Biochemist: Our target is a PqqD family protein from Sphingomonas sp., and the binder is an antibody Fv. What makes this site chemically awkward?

Structural biologist: It mixes several demands. Val55, Ile87, Phe94 and Leu98 offer greasy surface, while Glu38, Arg89 and Asp90 place charges of both signs around it. The strand residues Asn51 and Tyr49 add polar backbone and an aromatic ring. A binder must bury the first kind of surface without leaving the second unsatisfied. Every structure and ranking we discuss is computed, not measured, so each effect on binding is only a prediction from models.

Biochemist: Here are the sequences. H: marks the heavy chain and L: the light chain, each numbered sequentially; residues without a prefix belong to the target.

Target: MPLLGRPGTTREGRNRMLALSSRVVRAHEPLSTEVHGETIMMDSQLGRYVNLDGVATAIWRELAEPIDVATLCDRLQARYAGDSETIRRDVLAFAAQLIENGLVRELD

Starting Fv: VH: EVQLVESGGGLVQPGGSLRLSCAASGFSLGLQSIHWVRQSPGKGLEWVARIAVYDGDTRYADSVKGRFTISADTSKNTAYLQMNSLRAEDTAIYYCSRSTFFASHGLLYWGQGTLVTVSS VL: DIQMTQSPILLSASVGDRVTITCRASQDISNWLAWYQQRTNGSPRLLIYSASNLHSGVPSRFSGSRSGTDFTLTISSLQPEDIADYYCQQRYSSSYTFGAGTKVEIK

Biochemist: Begin with L:Trp32Phe, in the first light-chain loop. What does the tryptophan do?

Structural biologist: L:Trp32 packs against the target's Ile40 and Asn51. With phenylalanine there, predicted affinity increases, so this mutant becomes the parent sequence. L:Phe32 now lies against Tyr49 and Asn51, although H:Ser104 loses its packing on Asn51. A smaller ring that stays aromatic probably suits this tyrosine-lined surface.

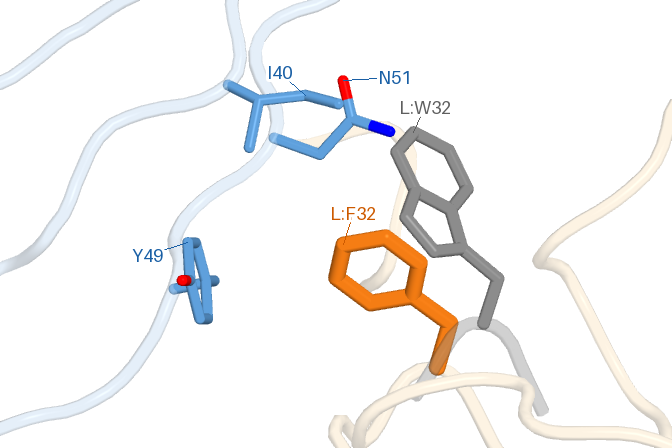
Close-up of L:Trp32Phe, with the old side chain in gray, the new one in orange and the target's Ile40, Tyr49 and Asn51 in blue. Throughout, dashed lines are the polar contacts of just the one model drawn; only those that persist from model to model count as bonds in the text.

Biochemist: Next, two mutations together in the first heavy-chain loop: H:Phe27Asp and H:Gln32Arg. Both add charge. What was there before?

Structural biologist: Only light contacts: H:Phe27 grazes Thr86 and Asp90, and H:Gln32 grazes Asp90. The double mutant is predicted to impair binding severely, and the parent sequence stands. New salt bridges do form, H:Asp27 with Arg89 and H:Arg32 with Asp90. But H:Asp27 also sits near the like-charged Asp90, which may be part of the cost. The H:Gly26 backbone hydrogen bond to Arg89 and the packing of H:Phe101 on Val55 disappear too. The two mutations can't be judged separately.

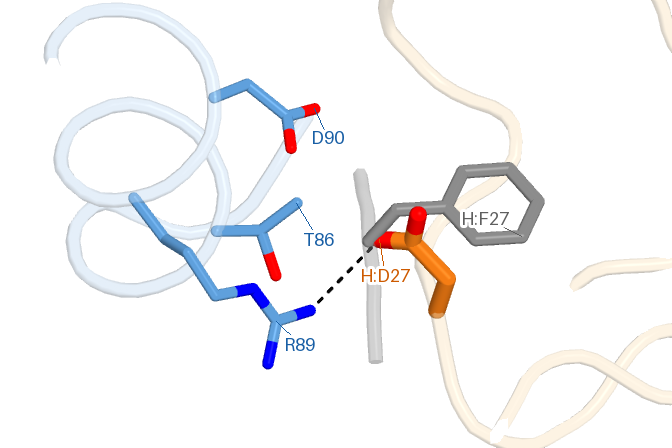
Close-up of H:Phe27Asp with the target's Thr86, Arg89 and Asp90.

Biochemist: Now the third heavy-chain loop, with H:Phe101Val and H:Ala103Ser made together. What do those residues hold?

Structural biologist: H:Phe101 packs on Val55, Ala56, Asp90 and Phe94, and its backbone hydrogen-bonds with that of Asp53. H:Ala103 pairs backbone to backbone with Asn51 and packs on Asn51 and Asp53. The double mutant underperforms the parent sequence in silico by a wide margin and is dropped. Neither new residue is placed reliably, so there are no new contacts to interpret. Lost hydrophobic bulk at 101 is a plausible factor, but the pair doesn't isolate it.

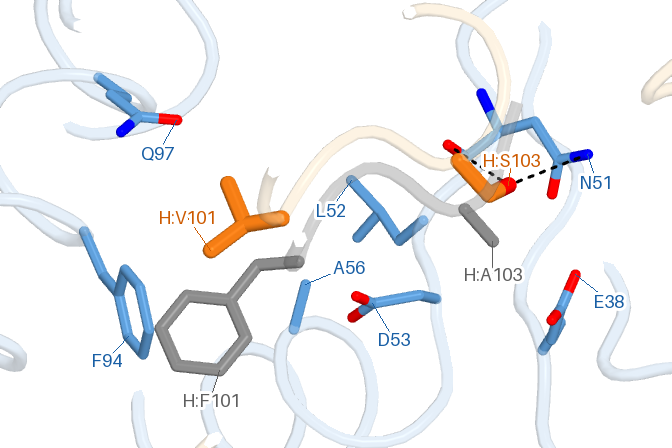
Close-up of H:Phe101Val and H:Ala103Ser with target residues including Asn51, Asp53, Ala56 and Phe94.

Biochemist: Back to the light chain: L:Ser30Leu, two residues before the new phenylalanine.

Structural biologist: L:Ser30 makes only slight contact with Tyr49. The leucine is predicted to improve binding, and this mutant is the new parent sequence. L:Leu30 packs on Tyr49, L:Asn31 gains a side-chain hydrogen bond to the Tyr49 backbone, and L:Phe32 now reaches Ile40 as well. The likely gain is a greasy side chain covering the tyrosine ring.

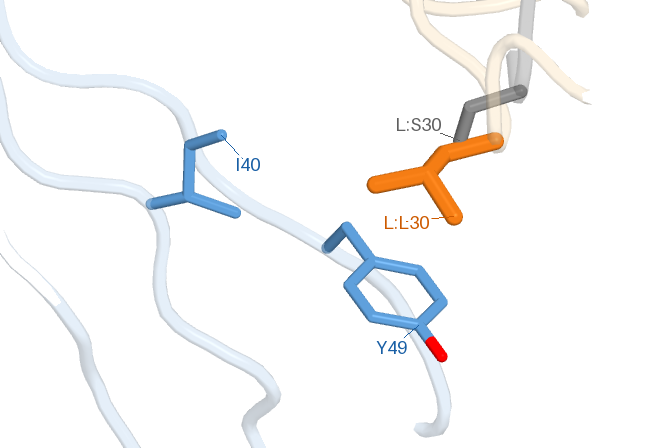
Close-up of L:Ser30Leu with the target's Ile40 and Tyr49.

Biochemist: What if that leucine becomes acidic, L:Leu30Asp, alongside H:Arg59Leu in the second heavy-chain loop?

Structural biologist: L:Leu30 packs on Tyr49, as we just saw, while H:Arg59 merely skims His36. Together the mutations are expected to reduce affinity drastically, so the parent sequence is kept. L:Asp30 hardly meets Tyr49, and H:Leu59 has no lasting contact. The L:Asn31 hydrogen bond, the L:Phe32 packing on Ile40 and a salt bridge between H:Arg50 and Glu38 all vanish, though H:Ser104 gains a hydrogen bond to the Asn51 backbone. A charged group is a poor substitute for leucine against an aromatic ring, but the blame can't be divided with certainty.

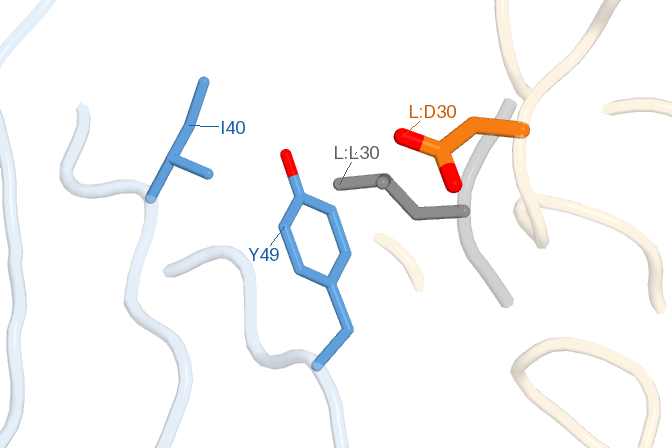
Close-up of L:Leu30Asp with the target's Ile40 and Tyr49.

Biochemist: Consider H:Ala103Leu by itself. Would more bulk help beside the strand?

Structural biologist: The alanine packs on Asn51 and Asp53 and shares a backbone hydrogen bond with Asn51. On its own, the leucine is predicted to diminish binding, and the mutant is set aside. Yet it keeps that hydrogen bond and packs more widely, on Glu38, Asn51, Leu52 and Asp53. The contacts don't explain the loss.

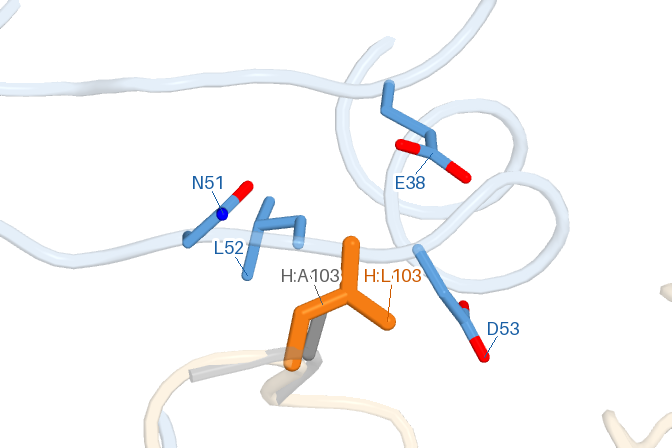
Close-up of H:Ala103Leu with the target's Glu38, Asn51, Leu52 and Asp53.

Biochemist: And L:Arg91Gln, in the third light-chain loop?

Structural biologist: L:Arg91 only brushes Asn51. Predicted affinity is essentially unchanged, so the parent sequence stays. L:Gln91 brushes Asn51 in the same way; the arginine's charge seems to have had no partner to lose.

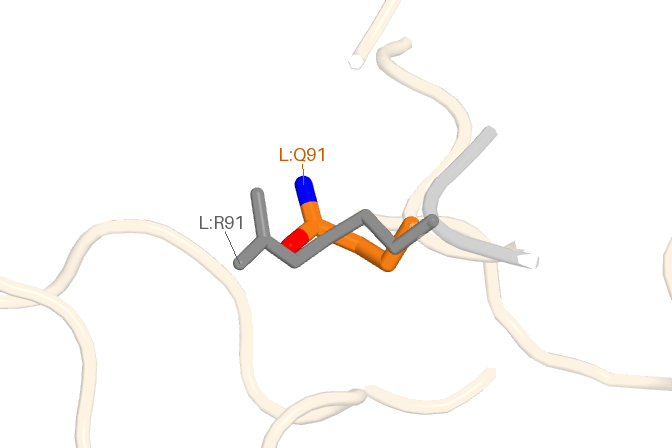
Close-up of L:Arg91Gln, where no target residue is close enough to be drawn.

Biochemist: H:Ser104Thr adds a single methyl group. Does the neighborhood notice?

Structural biologist: The serine lightly touches Asn51. The threonine mutant is expected to bind less well than the parent sequence and isn't adopted. H:Thr104 does pack on Asn51, but H:Ala103 loses Asp53, and L:Phe32 loses Ile40 and Val50. The extra bulk may disturb those neighbors.

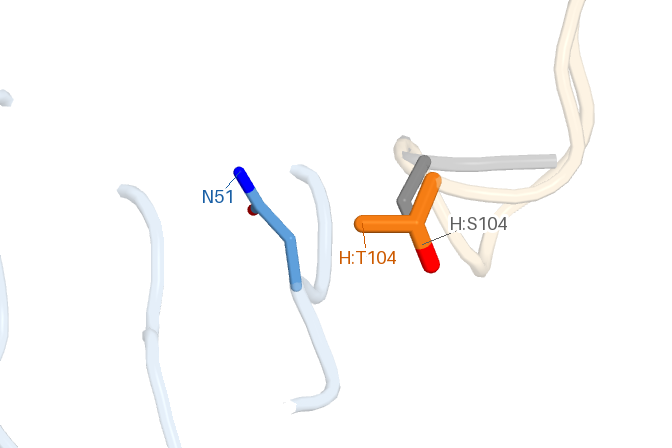
Close-up of H:Ser104Thr with the target's Asn51.

Biochemist: Then H:Tyr54His, in the second heavy-chain loop. Both side chains are aromatic and polar.

Structural biologist: H:Tyr54 packs on Gly54, Val55 and Tyr80, and its side chain hydrogen-bonds to the Gly54 backbone. With histidine, predicted affinity decreases, and the parent sequence remains. The packing survives, but that hydrogen bond goes, as does the salt bridge from H:Arg50 to Glu38. Losing those polar links is the probable cost.

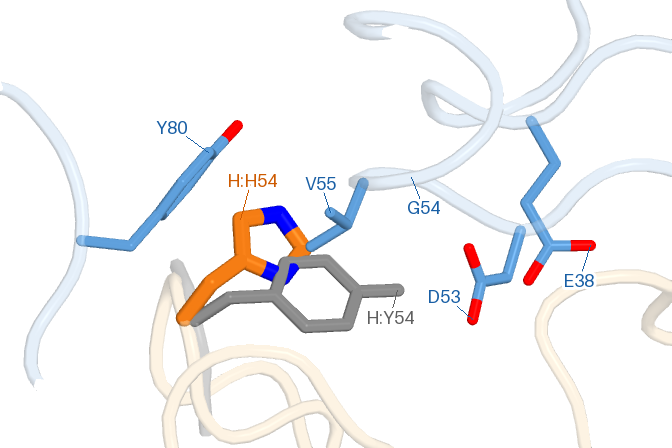
Close-up of H:Tyr54His with target residues including Glu38, Gly54, Val55 and Tyr80.

Biochemist: Return to H:Phe101, now alone, as H:Phe101Met. Can a flexible greasy chain replace the ring?

Structural biologist: The ring covers Val55, Ala56, Asp90 and Phe94. The methionine mutant underperforms in silico and is rejected. H:Met101 keeps the backbone pairing with Asp53 and packs on Asp53, Val55 and Phe94, but misses Ala56 and Asp90. Hydrophobicity without the aromatic ring appears insufficient.

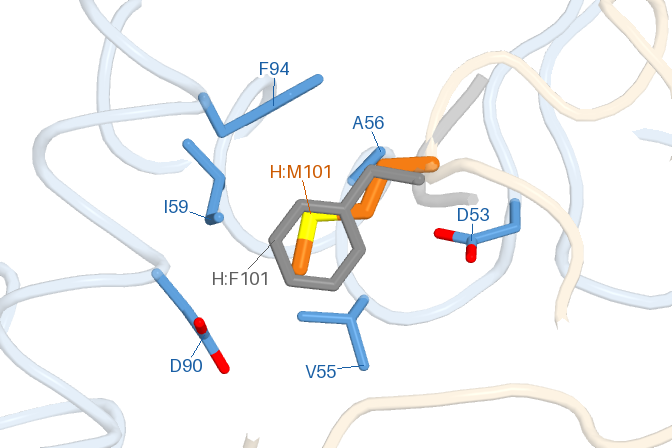
Close-up of H:Phe101Met with target residues including Asp53, Val55, Ala56, Asp90 and Phe94.

Biochemist: H:Arg59Gln removes a charge near His36. Does that matter?

Structural biologist: The arginine's touch on His36 is faint. The mutant is predicted to bind about as well as the parent sequence, which is retained. H:Gln59 makes no steady contact, while H:Ser28 gains a hydrogen bond to Thr86. Little was at stake at 59, it seems.

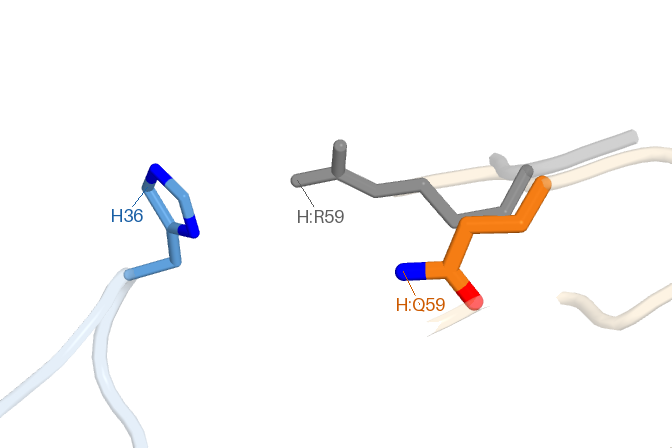
Close-up of H:Arg59Gln with the target's His36.

Biochemist: What about H:Ser104Asn, a larger polar group where threonine was tried?

Structural biologist: Again the starting point is a serine in slight contact with Asn51. No real change in binding is predicted, and the parent sequence holds. H:Asn104 packs on Val50 and Asn51 and hydrogen-bonds to the Asn51 backbone. Meanwhile L:Asn31 loses its hydrogen bond to Tyr49, and L:Phe32 its packing on Val50. Gains and losses may roughly cancel.

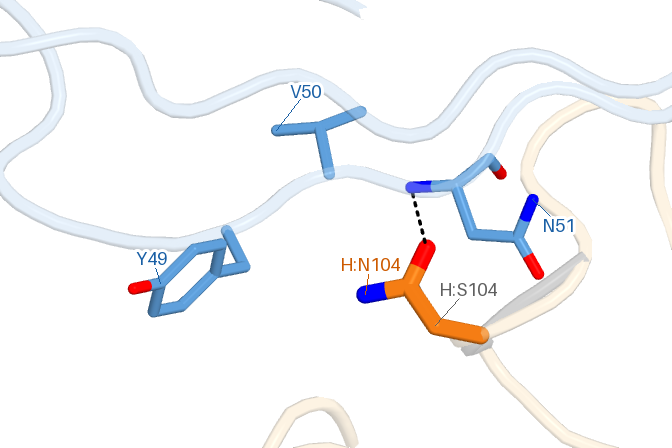
Close-up of H:Ser104Asn with the target's Tyr49, Val50 and Asn51.

Biochemist: H:Arg50Val swaps a charge for a greasy side chain. What is the arginine doing?

Structural biologist: It forms a salt bridge with Glu38. Valine is predicted to impair binding badly, so the mutant is discarded. H:Val50 has no steady target contact, and added packing of H:Phe101 on Asp53 doesn't compensate. The simplest reading is that Glu38 loses its positive partner.

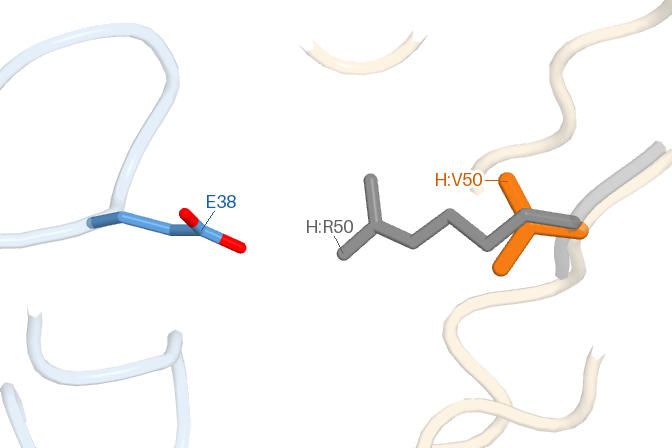
Close-up of H:Arg50Val with the target's Glu38.

Biochemist: And H:Arg59Lys, which preserves the charge at 59?

Structural biologist: The same weak touch on His36 is at issue. Predicted affinity barely moves, and the parent sequence is kept. H:Lys59 finds no steady contact, which fits a position where charge counts for little.

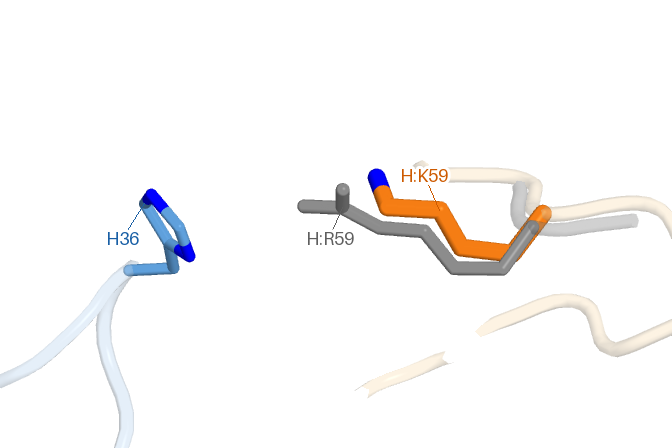
Close-up of H:Arg59Lys with the target's His36.

Biochemist: Now a pair, H:Gly30Ser with L:Phe32Tyr. The second adds just a hydroxyl.

Structural biologist: H:Gly30 lightly meets Tyr80 and Ala81; L:Phe32 packs on Ile40, Tyr49, Val50 and Asn51. The double mutant is expected to reduce affinity sharply and goes no further. Neither new side chain is modelled dependably. A hydroxyl among those hydrophobic contacts could be unwelcome, but the serine may share the blame.

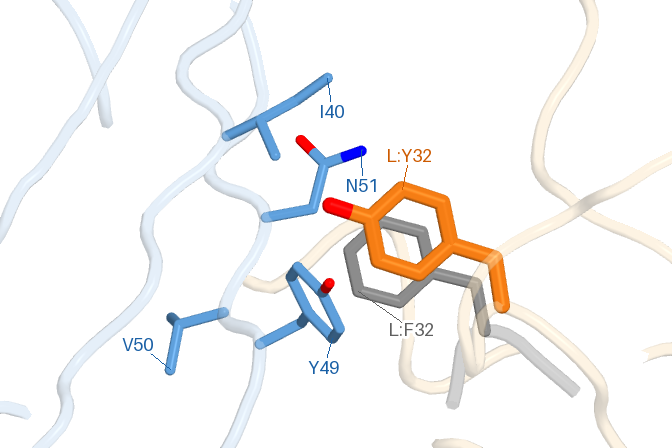
Close-up of L:Phe32Tyr with the target's Ile40, Tyr49, Val50 and Asn51.

Biochemist: One more substitution at H:Phe101: glutamine, H:Phe101Gln.

Structural biologist: The phenylalanine's packing is as before, across Val55, Ala56, Asp90 and Phe94. Glutamine is predicted to diminish binding greatly, and the parent sequence survives. H:Gln101 still pairs with the Asp53 backbone and packs on Asp53, Ala56 and Phe94, but Val55 and Asp90 are lost, as is H:Ala103's packing on Asp53. A polar side chain is likely a poor match for this greasy patch.

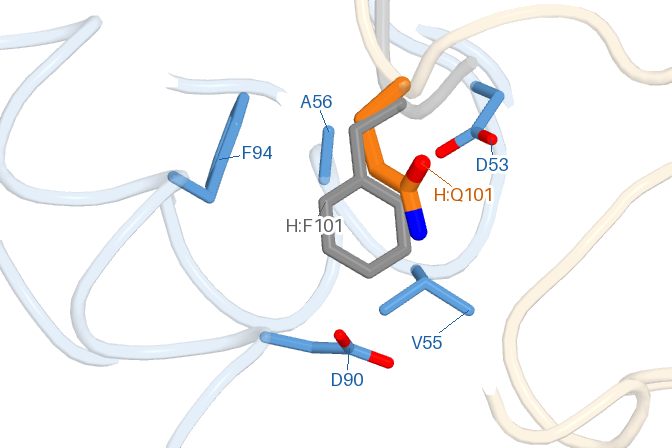
Close-up of H:Phe101Gln with the target's Asp53, Val55, Ala56, Asp90 and Phe94.

Biochemist: Now H:Ala103Leu returns, paired with H:Leu29Phe in the first heavy-chain loop.

Structural biologist: H:Leu29 has no steady target contact, and H:Ala103 has its familiar ones with Asn51 and Asp53. Together the mutations are predicted to boost binding, and this mutant becomes the parent sequence. H:Leu103 packs on Glu38, Asn51, Leu52 and Asp53, as it did alone. H:Phe29 still doesn't touch the target, but H:Ser28 gains packing on Ile87 and hydrogen bonds to Asp90. The leucine alone was unfavorable, so the benefit depends on the new background; how H:Phe29 contributes isn't visible in the contacts.

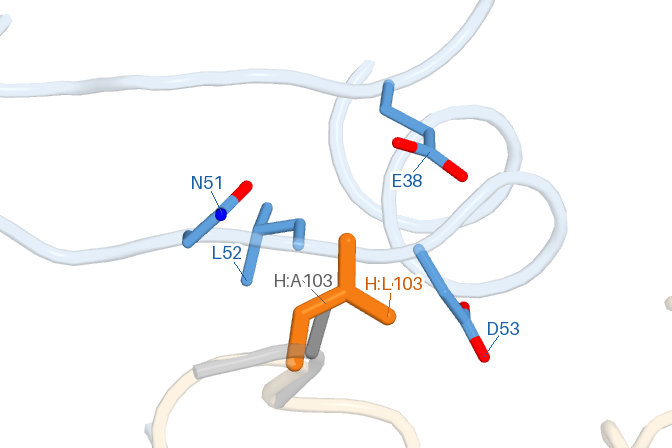
Close-up of H:Ala103Leu with the target's Glu38, Asn51, Leu52 and Asp53.

Biochemist: So which sequence is the overall best?

Structural biologist: That last double mutant, which carries L:Trp32Phe, L:Ser30Leu, H:Leu29Phe and H:Ala103Leu. It outperforms the starting Fv in silico by a large margin.

Best Fv: VH: EVQLVESGGGLVQPGGSLRLSCAASGFSFGLQSIHWVRQSPGKGLEWVARIAVYDGDTRYADSVKGRFTISADTSKNTAYLQMNSLRAEDTAIYYCSRSTFFLSHGLLYWGQGTLVTVSS VL: DIQMTQSPILLSASVGDRVTITCRASQDILNFLAWYQQRTNGSPRLLIYSASNLHSGVPSRFSGSRSGTDFTLTISSLQPEDIADYYCQQRYSSSYTFGAGTKVEIK

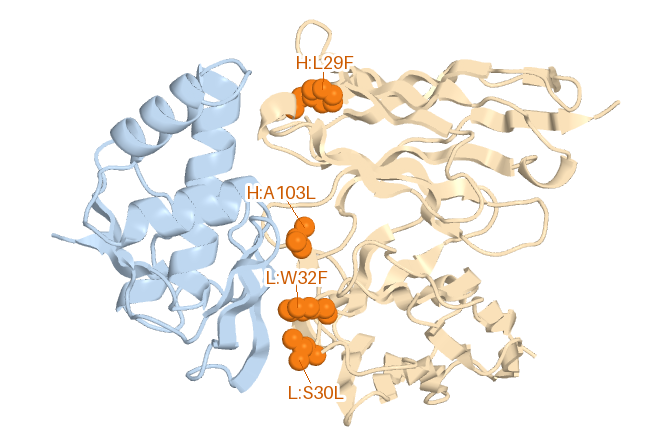
The whole final complex, with the target in pale blue, the binder in pale orange and the side chains that differ from the start as orange spheres.

Biochemist: What, then, does this target want from a binder?

Structural biologist: The predictions favor an aromatic anchor at H:101: phenylalanine over methionine, and far over glutamine, against Val55, Ala56 and Phe94. They favor a positive charge at H:50 for Glu38, though only valine was tested against it, and tyrosine rather than histidine at H:54. On the light chain, they favor phenylalanine over tryptophan at L:32 and leucine over serine at L:30, beside Tyr49.

Biochemist: And what should a designer avoid?

Structural biologist: Avoid threonine at H:104; serine or asparagine is predicted to serve equally well. Be wary of new charges at H:27 and H:32, of aspartate at L:30 and of tyrosine at L:32, though each was tested only in a pair. Leucine at H:103 is favored only alongside H:Phe29. H:59 tolerates glutamine or lysine, and L:91 accepts glutamine, so neither seems to carry the interface.